Nanobody variants against a betaproteobacterial pyrimidine 5'-nucleotidase

A glutamate on a helix of the pyrimidine 5'-nucleotidase from Betaproteobacteria is the landmark of this site, with the CDR2 loop of a nanobody (VHH) gathered around it. All structures and binding effects described here are computational predictions, and none was measured.

Target sequence: MRRLRRPAAESRARHQASRLWLIDLDNTLHDASFRIMAEINQRMTHYVAEHLGVDLAAASAVREQYWRRYGATLLGLVRHHGVDPEDFLAKTHPADHELPTMVSHRPGLAQKLRRLRGRRWLLTNAPRRYTLALLDRLGIRRSFDRLICIEDMQALGRLQPKPARWLWTHLIRQAALPASRLTLVDDSCDNLRAAHRMGLATARVWASPSFVARTRLQGRPAVIRRPGYVRHQVNSLASLARWA

Starting nanobody sequence: DVQLVESGGGLVQPGGSLRLSCAASGFTFSDYAMGWFRQAPGKEREFIGAISKTDKFRYYAISERGRFTISRDNSKNTLYLQMNSLRPEDTAVYYCAARLPRSGSLNRAETYDYWGQGTLVTVSS

Numbering is sequential along each chain and follows no antibody scheme. The glutamate is target E86. At the start, binder S52, K53 and T54 lie against it, with K53 and T54 also supplying hydrogen bonds. Binder F57 sits among target P85, E86, L89, E151 and L159, while binder K56, R58, Y60 and I62 meet the target loop running from Q154 to R158. In CDR3, binder S103 rests on target Y47 and H51, and binder S105 and L106 follow the target from H81 to D84. Each trial mutates the best design so far, called the incumbent, and is compared with it.

In trial 1, S52V scores far below the starting design. The serine lies against target E86, whereas the valine variant cannot be placed reliably on the target. A branched, nonpolar side chain probably suits this position beside a carboxylate less well than a small hydroxyl does.

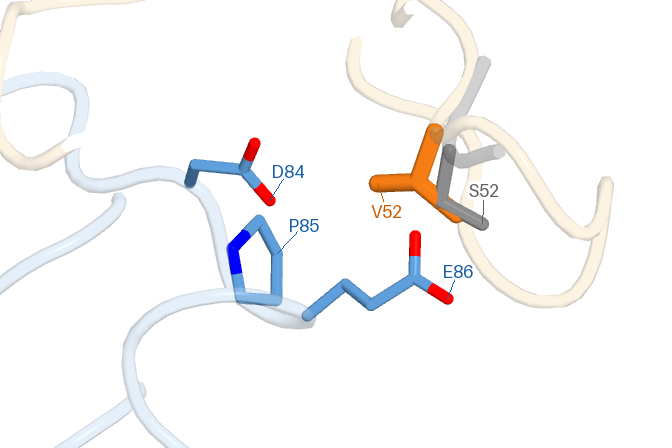
Binder S52V near target D84, P85 and E86, with the old side chain in gray, the new one in orange and the target's residues in blue. In every panel, a dashed line is a polar contact in that particular model; a bond that most other predictions lack is treated as absent in the text.

Trial 2 makes S105H, which ranks worse than the incumbent. This CDR3 serine hydrogen-bonds to the backbone of target H81, and with histidine the binding arrangement becomes uncertain. The imidazole ring may be too bulky for a position so close to the target's main chain.

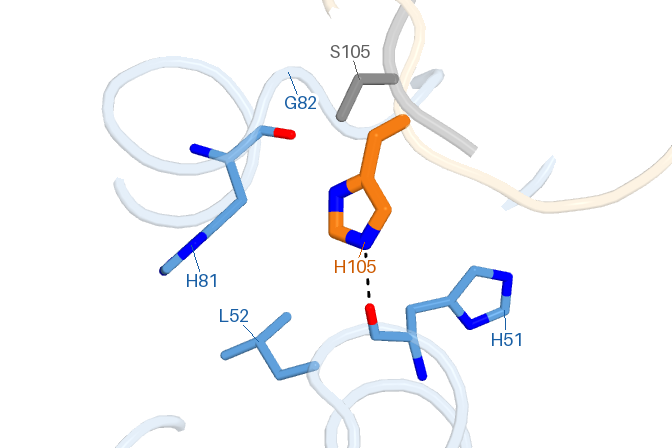
Binder S105H with target H51, L52, H81 and G82.

L106F, in trial 3, is predicted to impair binding. The leucine leans on target D84, and its backbone hydrogen-bonds to that of target G82. No dependable model of the complex emerges for phenylalanine. Either residue could in principle make a backbone bond, so the likelier difficulty is fitting a broad, rigid ring beside it.

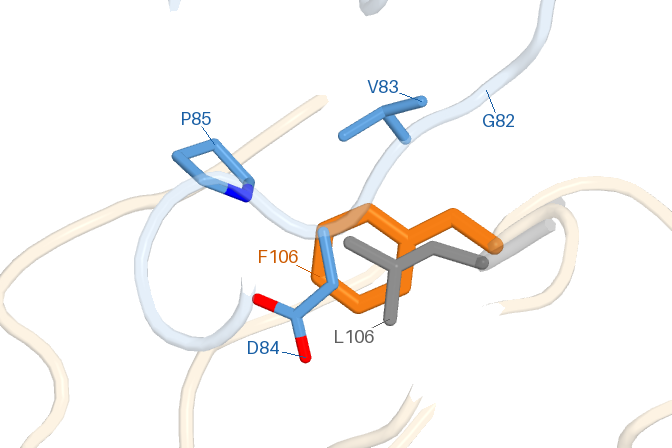
Binder L106F beside target G82, V83, D84 and P85.

Trial 4 introduces F57Y and is far inferior by the score. The phenylalanine occupies a largely nonpolar patch formed by target P85, L89 and L159 and flanked by E86 and E151. Tyrosine adds only a hydroxyl, yet the nanobody's placement becomes doubtful. The patch may lack either room for that group or a partner to replace the water it sheds.

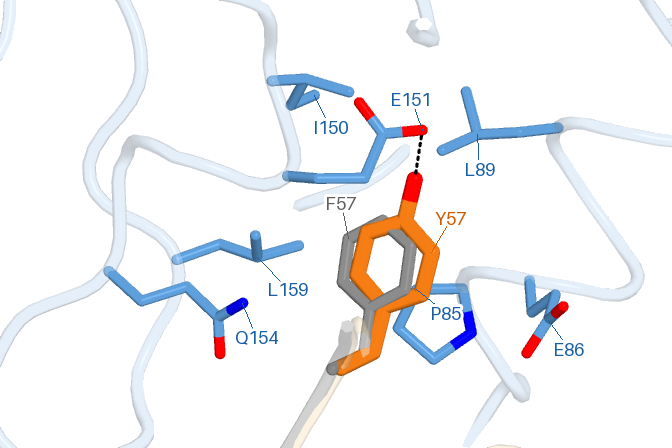
Binder F57Y among target P85, E86, L89, I150, E151, Q154 and L159.

With S105R, trial 5 scores below the incumbent. The serine that bonds to the backbone of target H81 gives way to a long, positively charged side chain, and the resulting contacts cannot be assigned with confidence. Together with histidine, arginine suggests that this position accommodates large residues poorly.

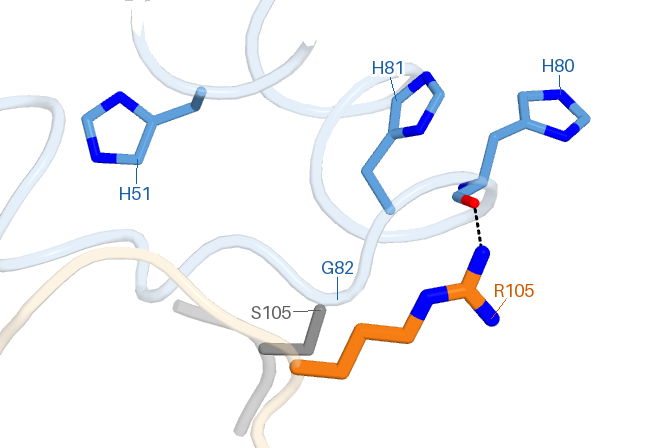
Binder S105R with target H51, H80, H81 and G82.

In trial 6, S103P is predicted to improve binding and becomes the incumbent. The serine rests on target Y47 and H51 and makes a backbone hydrogen bond to H51. Proline keeps both neighbours and also reaches target E50, while the backbone bond to H51 now comes from binder G104. The proline ring plausibly offers more nonpolar surface to the target's aromatic side chains, and its restricted backbone may help hold CDR3 in shape.

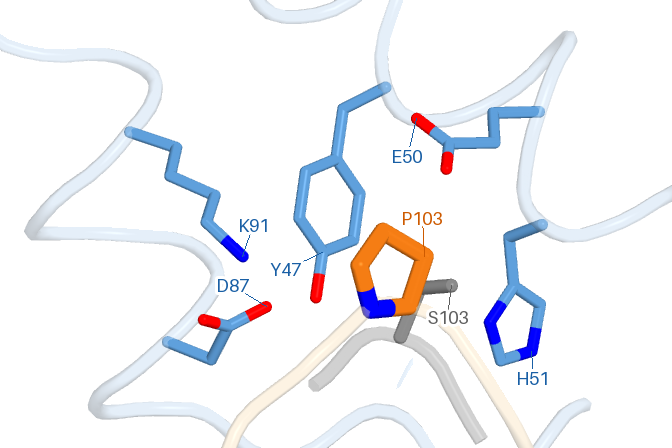
Binder S103P with target Y47, E50, H51, D87 and K91.

Trial 7 combines R99K+S105D and ranks far worse. Beforehand, binder R99 only grazes target D84, and binder S105 bonds to the backbone of target H81. Afterwards there is no trustworthy binding geometry. Aspartate normally cannot donate a hydrogen bond as serine does, and it brings negative charge toward an acidic surface, while lysine lacks some of arginine's reach. Either mutation or both could be responsible.

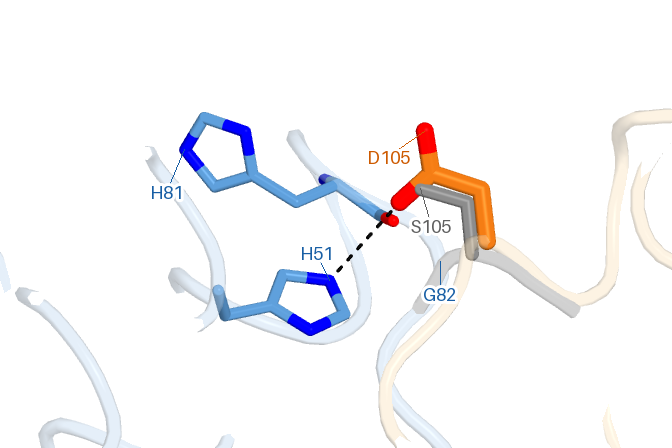
Binder S105D with target H51, H81 and G82.

P103A makes trial 8 inferior by the score. Like proline, alanine contacts target Y47, E50 and H51, and it adds a backbone hydrogen bond to target D87. Elsewhere, binder R58 loses its backbone bond to target Q154. The local contacts do not explain the decline, which may reflect a less constrained loop.

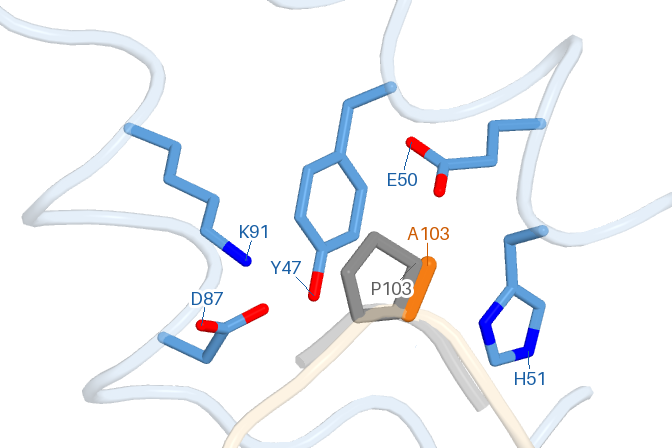
Binder P103A with target Y47, E50, H51, D87 and K91.

Trial 9, P103G, scores far below the incumbent. Where proline lies firmly against target Y47, E50 and H51, glycine merely brushes Y47, H51 and D87. Binder K53 gains contact with target E86, and binder F57 loses contact with target Q154. Glycine removes both side-chain surface and backbone restraint, which could explain why it costs more than alanine.

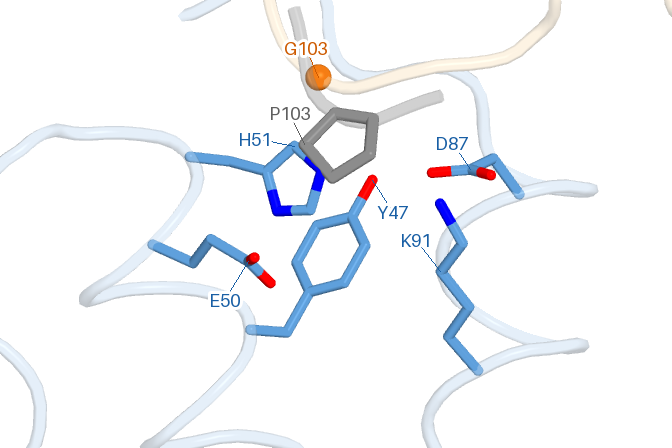
Binder P103G with target Y47, E50, H51, D87 and K91.

In trial 10, S52K is predicted to impair binding severely. Lysine might seem a natural partner for target E86, which the serine touches, but the variant finds no well-defined position on the target. As with valine, limited space is a plausible cause, and opposite charge apparently does not make up for it.

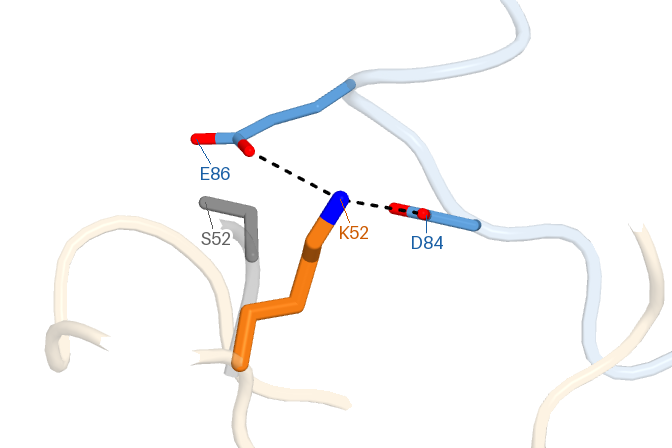
Binder S52K near target D84 and E86.

The pair K53Q+T54S ranks far worse in trial 11. Glutamine keeps the lysine's backbone hydrogen bond to target E86 and adds close contact with it. Serine preserves the threonine's hydrogen bonds to E86 but no longer fits snugly against it, and binder Y60 parts from target L156. The missing threonine methyl group may matter, as may the loss of positive charge near an acidic patch. The trial does not separate these effects.

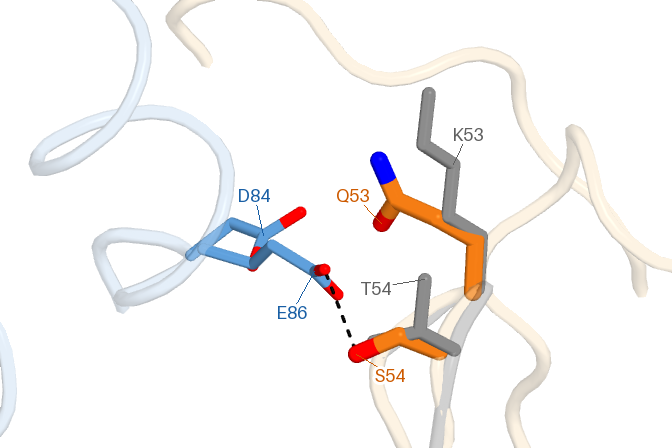
Binder K53Q+T54S near target D84 and E86.

Trial 12 makes R102Y, which is far inferior by the score. The arginine has only glancing contact with target Y47, D87 and K91, yet replacing it leaves the complex poorly determined. Such light contacts do not account for so large an effect. Longer-range attraction to the target's acidic residues is one possibility, and an influence on CDR3 shape is another.

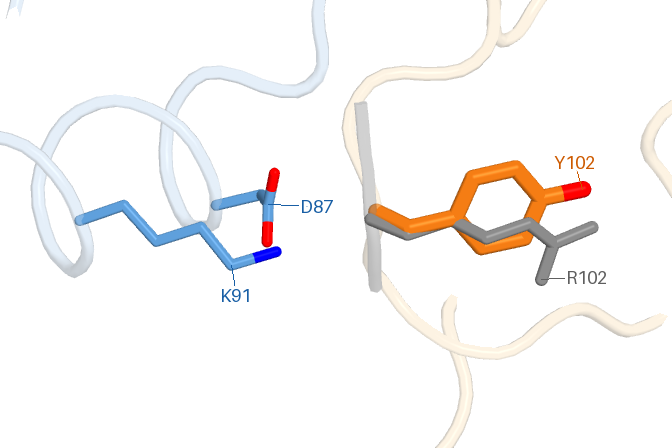
Binder R102Y with target D87 and K91.

S52N, in trial 13, scores far below the incumbent. Asparagine is polar and could donate a hydrogen bond to target E86, the serine's neighbour, but it yields no reliable docking arrangement. Nonpolar, charged and neutral polar replacements have now all fared badly, which points to size as the shared problem.

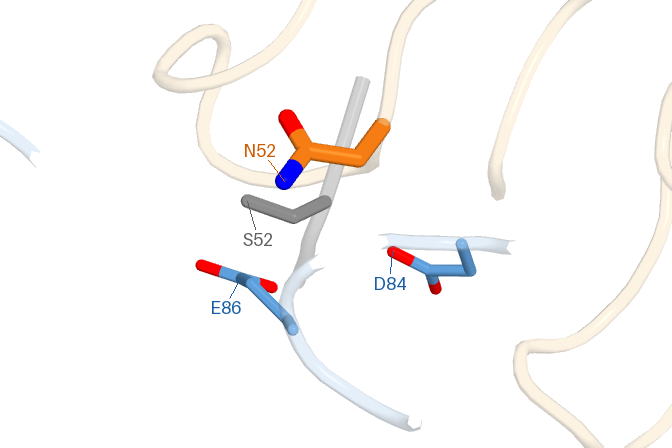
Binder S52N near target D84 and E86.

In trial 14, S105P is superior by the score and joins S103P in the incumbent. Proline gives up the serine's hydrogen bond to target H81 and only skims H51, H81 and G82. Binder R102 gains a backbone bond to target D87, while binder R58 loses its bond to target Q154 and binder Y60 loses contact with target L156. The proline's own contacts do not explain the gain. A compact ring may favor a useful CDR3 conformation without the bulk of histidine or arginine. The same outlying losses appear in trials 8 and 11, so they may not be what sets those variants back.

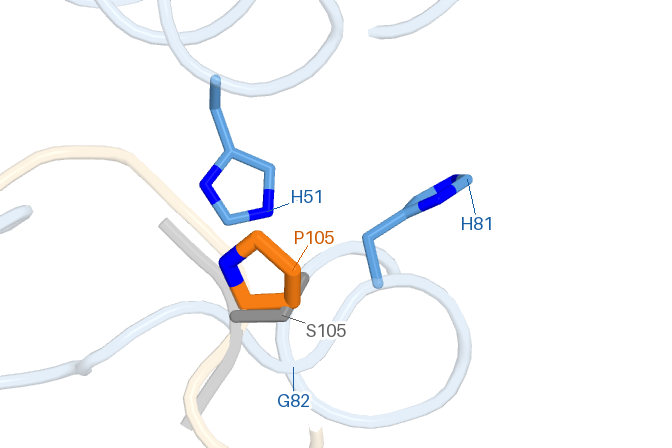
Binder S105P with target H51, H81 and G82.

Trial 15 applies R102Y to the new incumbent and ranks far worse. The arginine now makes a backbone hydrogen bond to target D87, and the tyrosine variant again has no convincing placement. Since the penalty appears with or without that bond, it probably arises from the side chain's charge or shape.

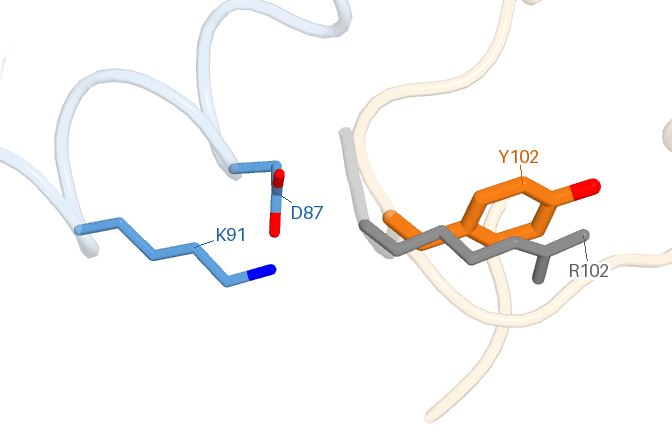
Binder R102Y beside target D87 and K91.

S52K returns in trial 16 and is predicted to impair binding greatly. The serine's close contact with target E86 once more gives way to an uncertain complex. The added proline in CDR3 seems to do nothing to relieve the presumed crowding in CDR2.

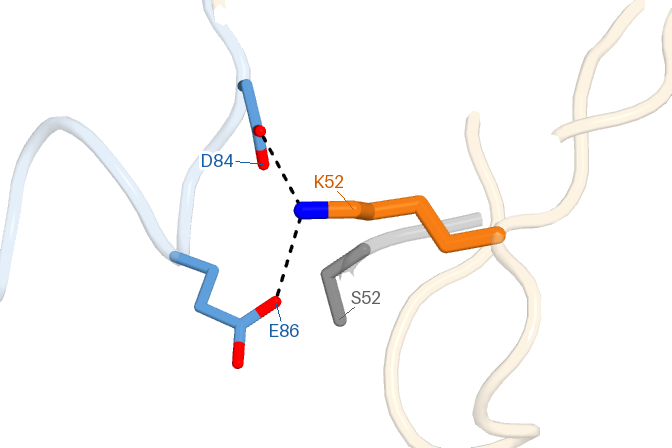
Binder S52K beside target D84 and E86.

Trial 17 pairs D55G+R58T, which scores above the incumbent and replaces it. The aspartate has no persistent target contact, and the glycine lightly touches target E86. The arginine only skirts target Q154 and G157, whereas threonine hydrogen-bonds to the G157 backbone. Binder S52 also gains a hydrogen bond to target E86, while binder K53 loses its backbone bond there and binder F57 loses contact with target Q154. Glycine may remove charge repulsion and let CDR2 settle around the glutamate, and the short threonine appears well placed for the target's loop. Neither mutation is tested alone, so the gain belongs to the pair.

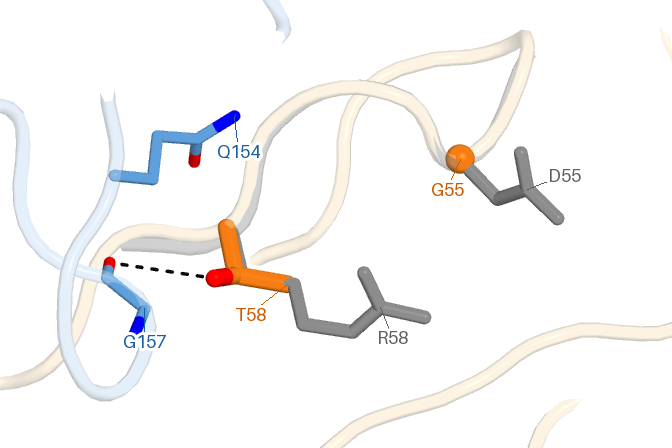
Binder D55G+R58T with target Q154 and G157.

The best design overall carries D55G+R58T+S103P+S105P. It ranks far better than the starting design, and its interface is predicted with confidence.

Final nanobody sequence: DVQLVESGGGLVQPGGSLRLSCAASGFTFSDYAMGWFRQAPGKEREFIGAISKTGKFTYYAISERGRFTISRDNSKNTLYLQMNSLRPEDTAVYYCAARLPRPGPLNRAETYDYWGQGTLVTVSS

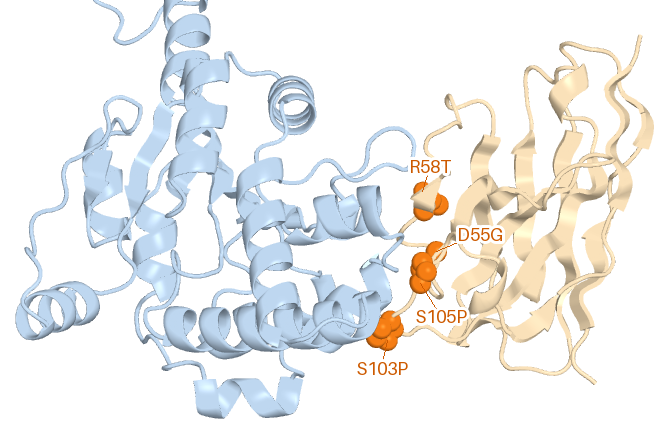
The whole final complex, with the target in pale blue, the binder in pale orange and the side chains that differ from the start as orange spheres.

For this target, the predictions favor small hydroxyl-bearing side chains around target E86, where binder S52 and T54 combine close fit with hydrogen bonds. Next to them, they favor phenylalanine at binder position 57, lying against target P85, E86, L89, I150, E151 and L159. Glycine at 55 and threonine at 58 are supported as a pair. Other contacts in the final model are untested by mutation: binder K56 with target E151 and Q154, binder Y59 with target V78 and G82, binder Y60 with target G157, and binder E64 with target R158.

In CDR3, the predictions favor a compact, probably stiffened loop. Binder P103 covers target Y47, E50 and H51, binder G104 bonds to H51, and proline is preferred at 105 despite making little contact. Binder P101 and R102 meet target D87, while binder L106 pairs its backbone with target G82 and rests on V83 and D84. The binder mutations to avoid, by these predictions, are larger residues at 52, tyrosine at 57 or 102, alanine or glycine at 103, histidine or arginine at 105, phenylalanine at 106, and the combinations K53Q+T54S and R99K+S105D.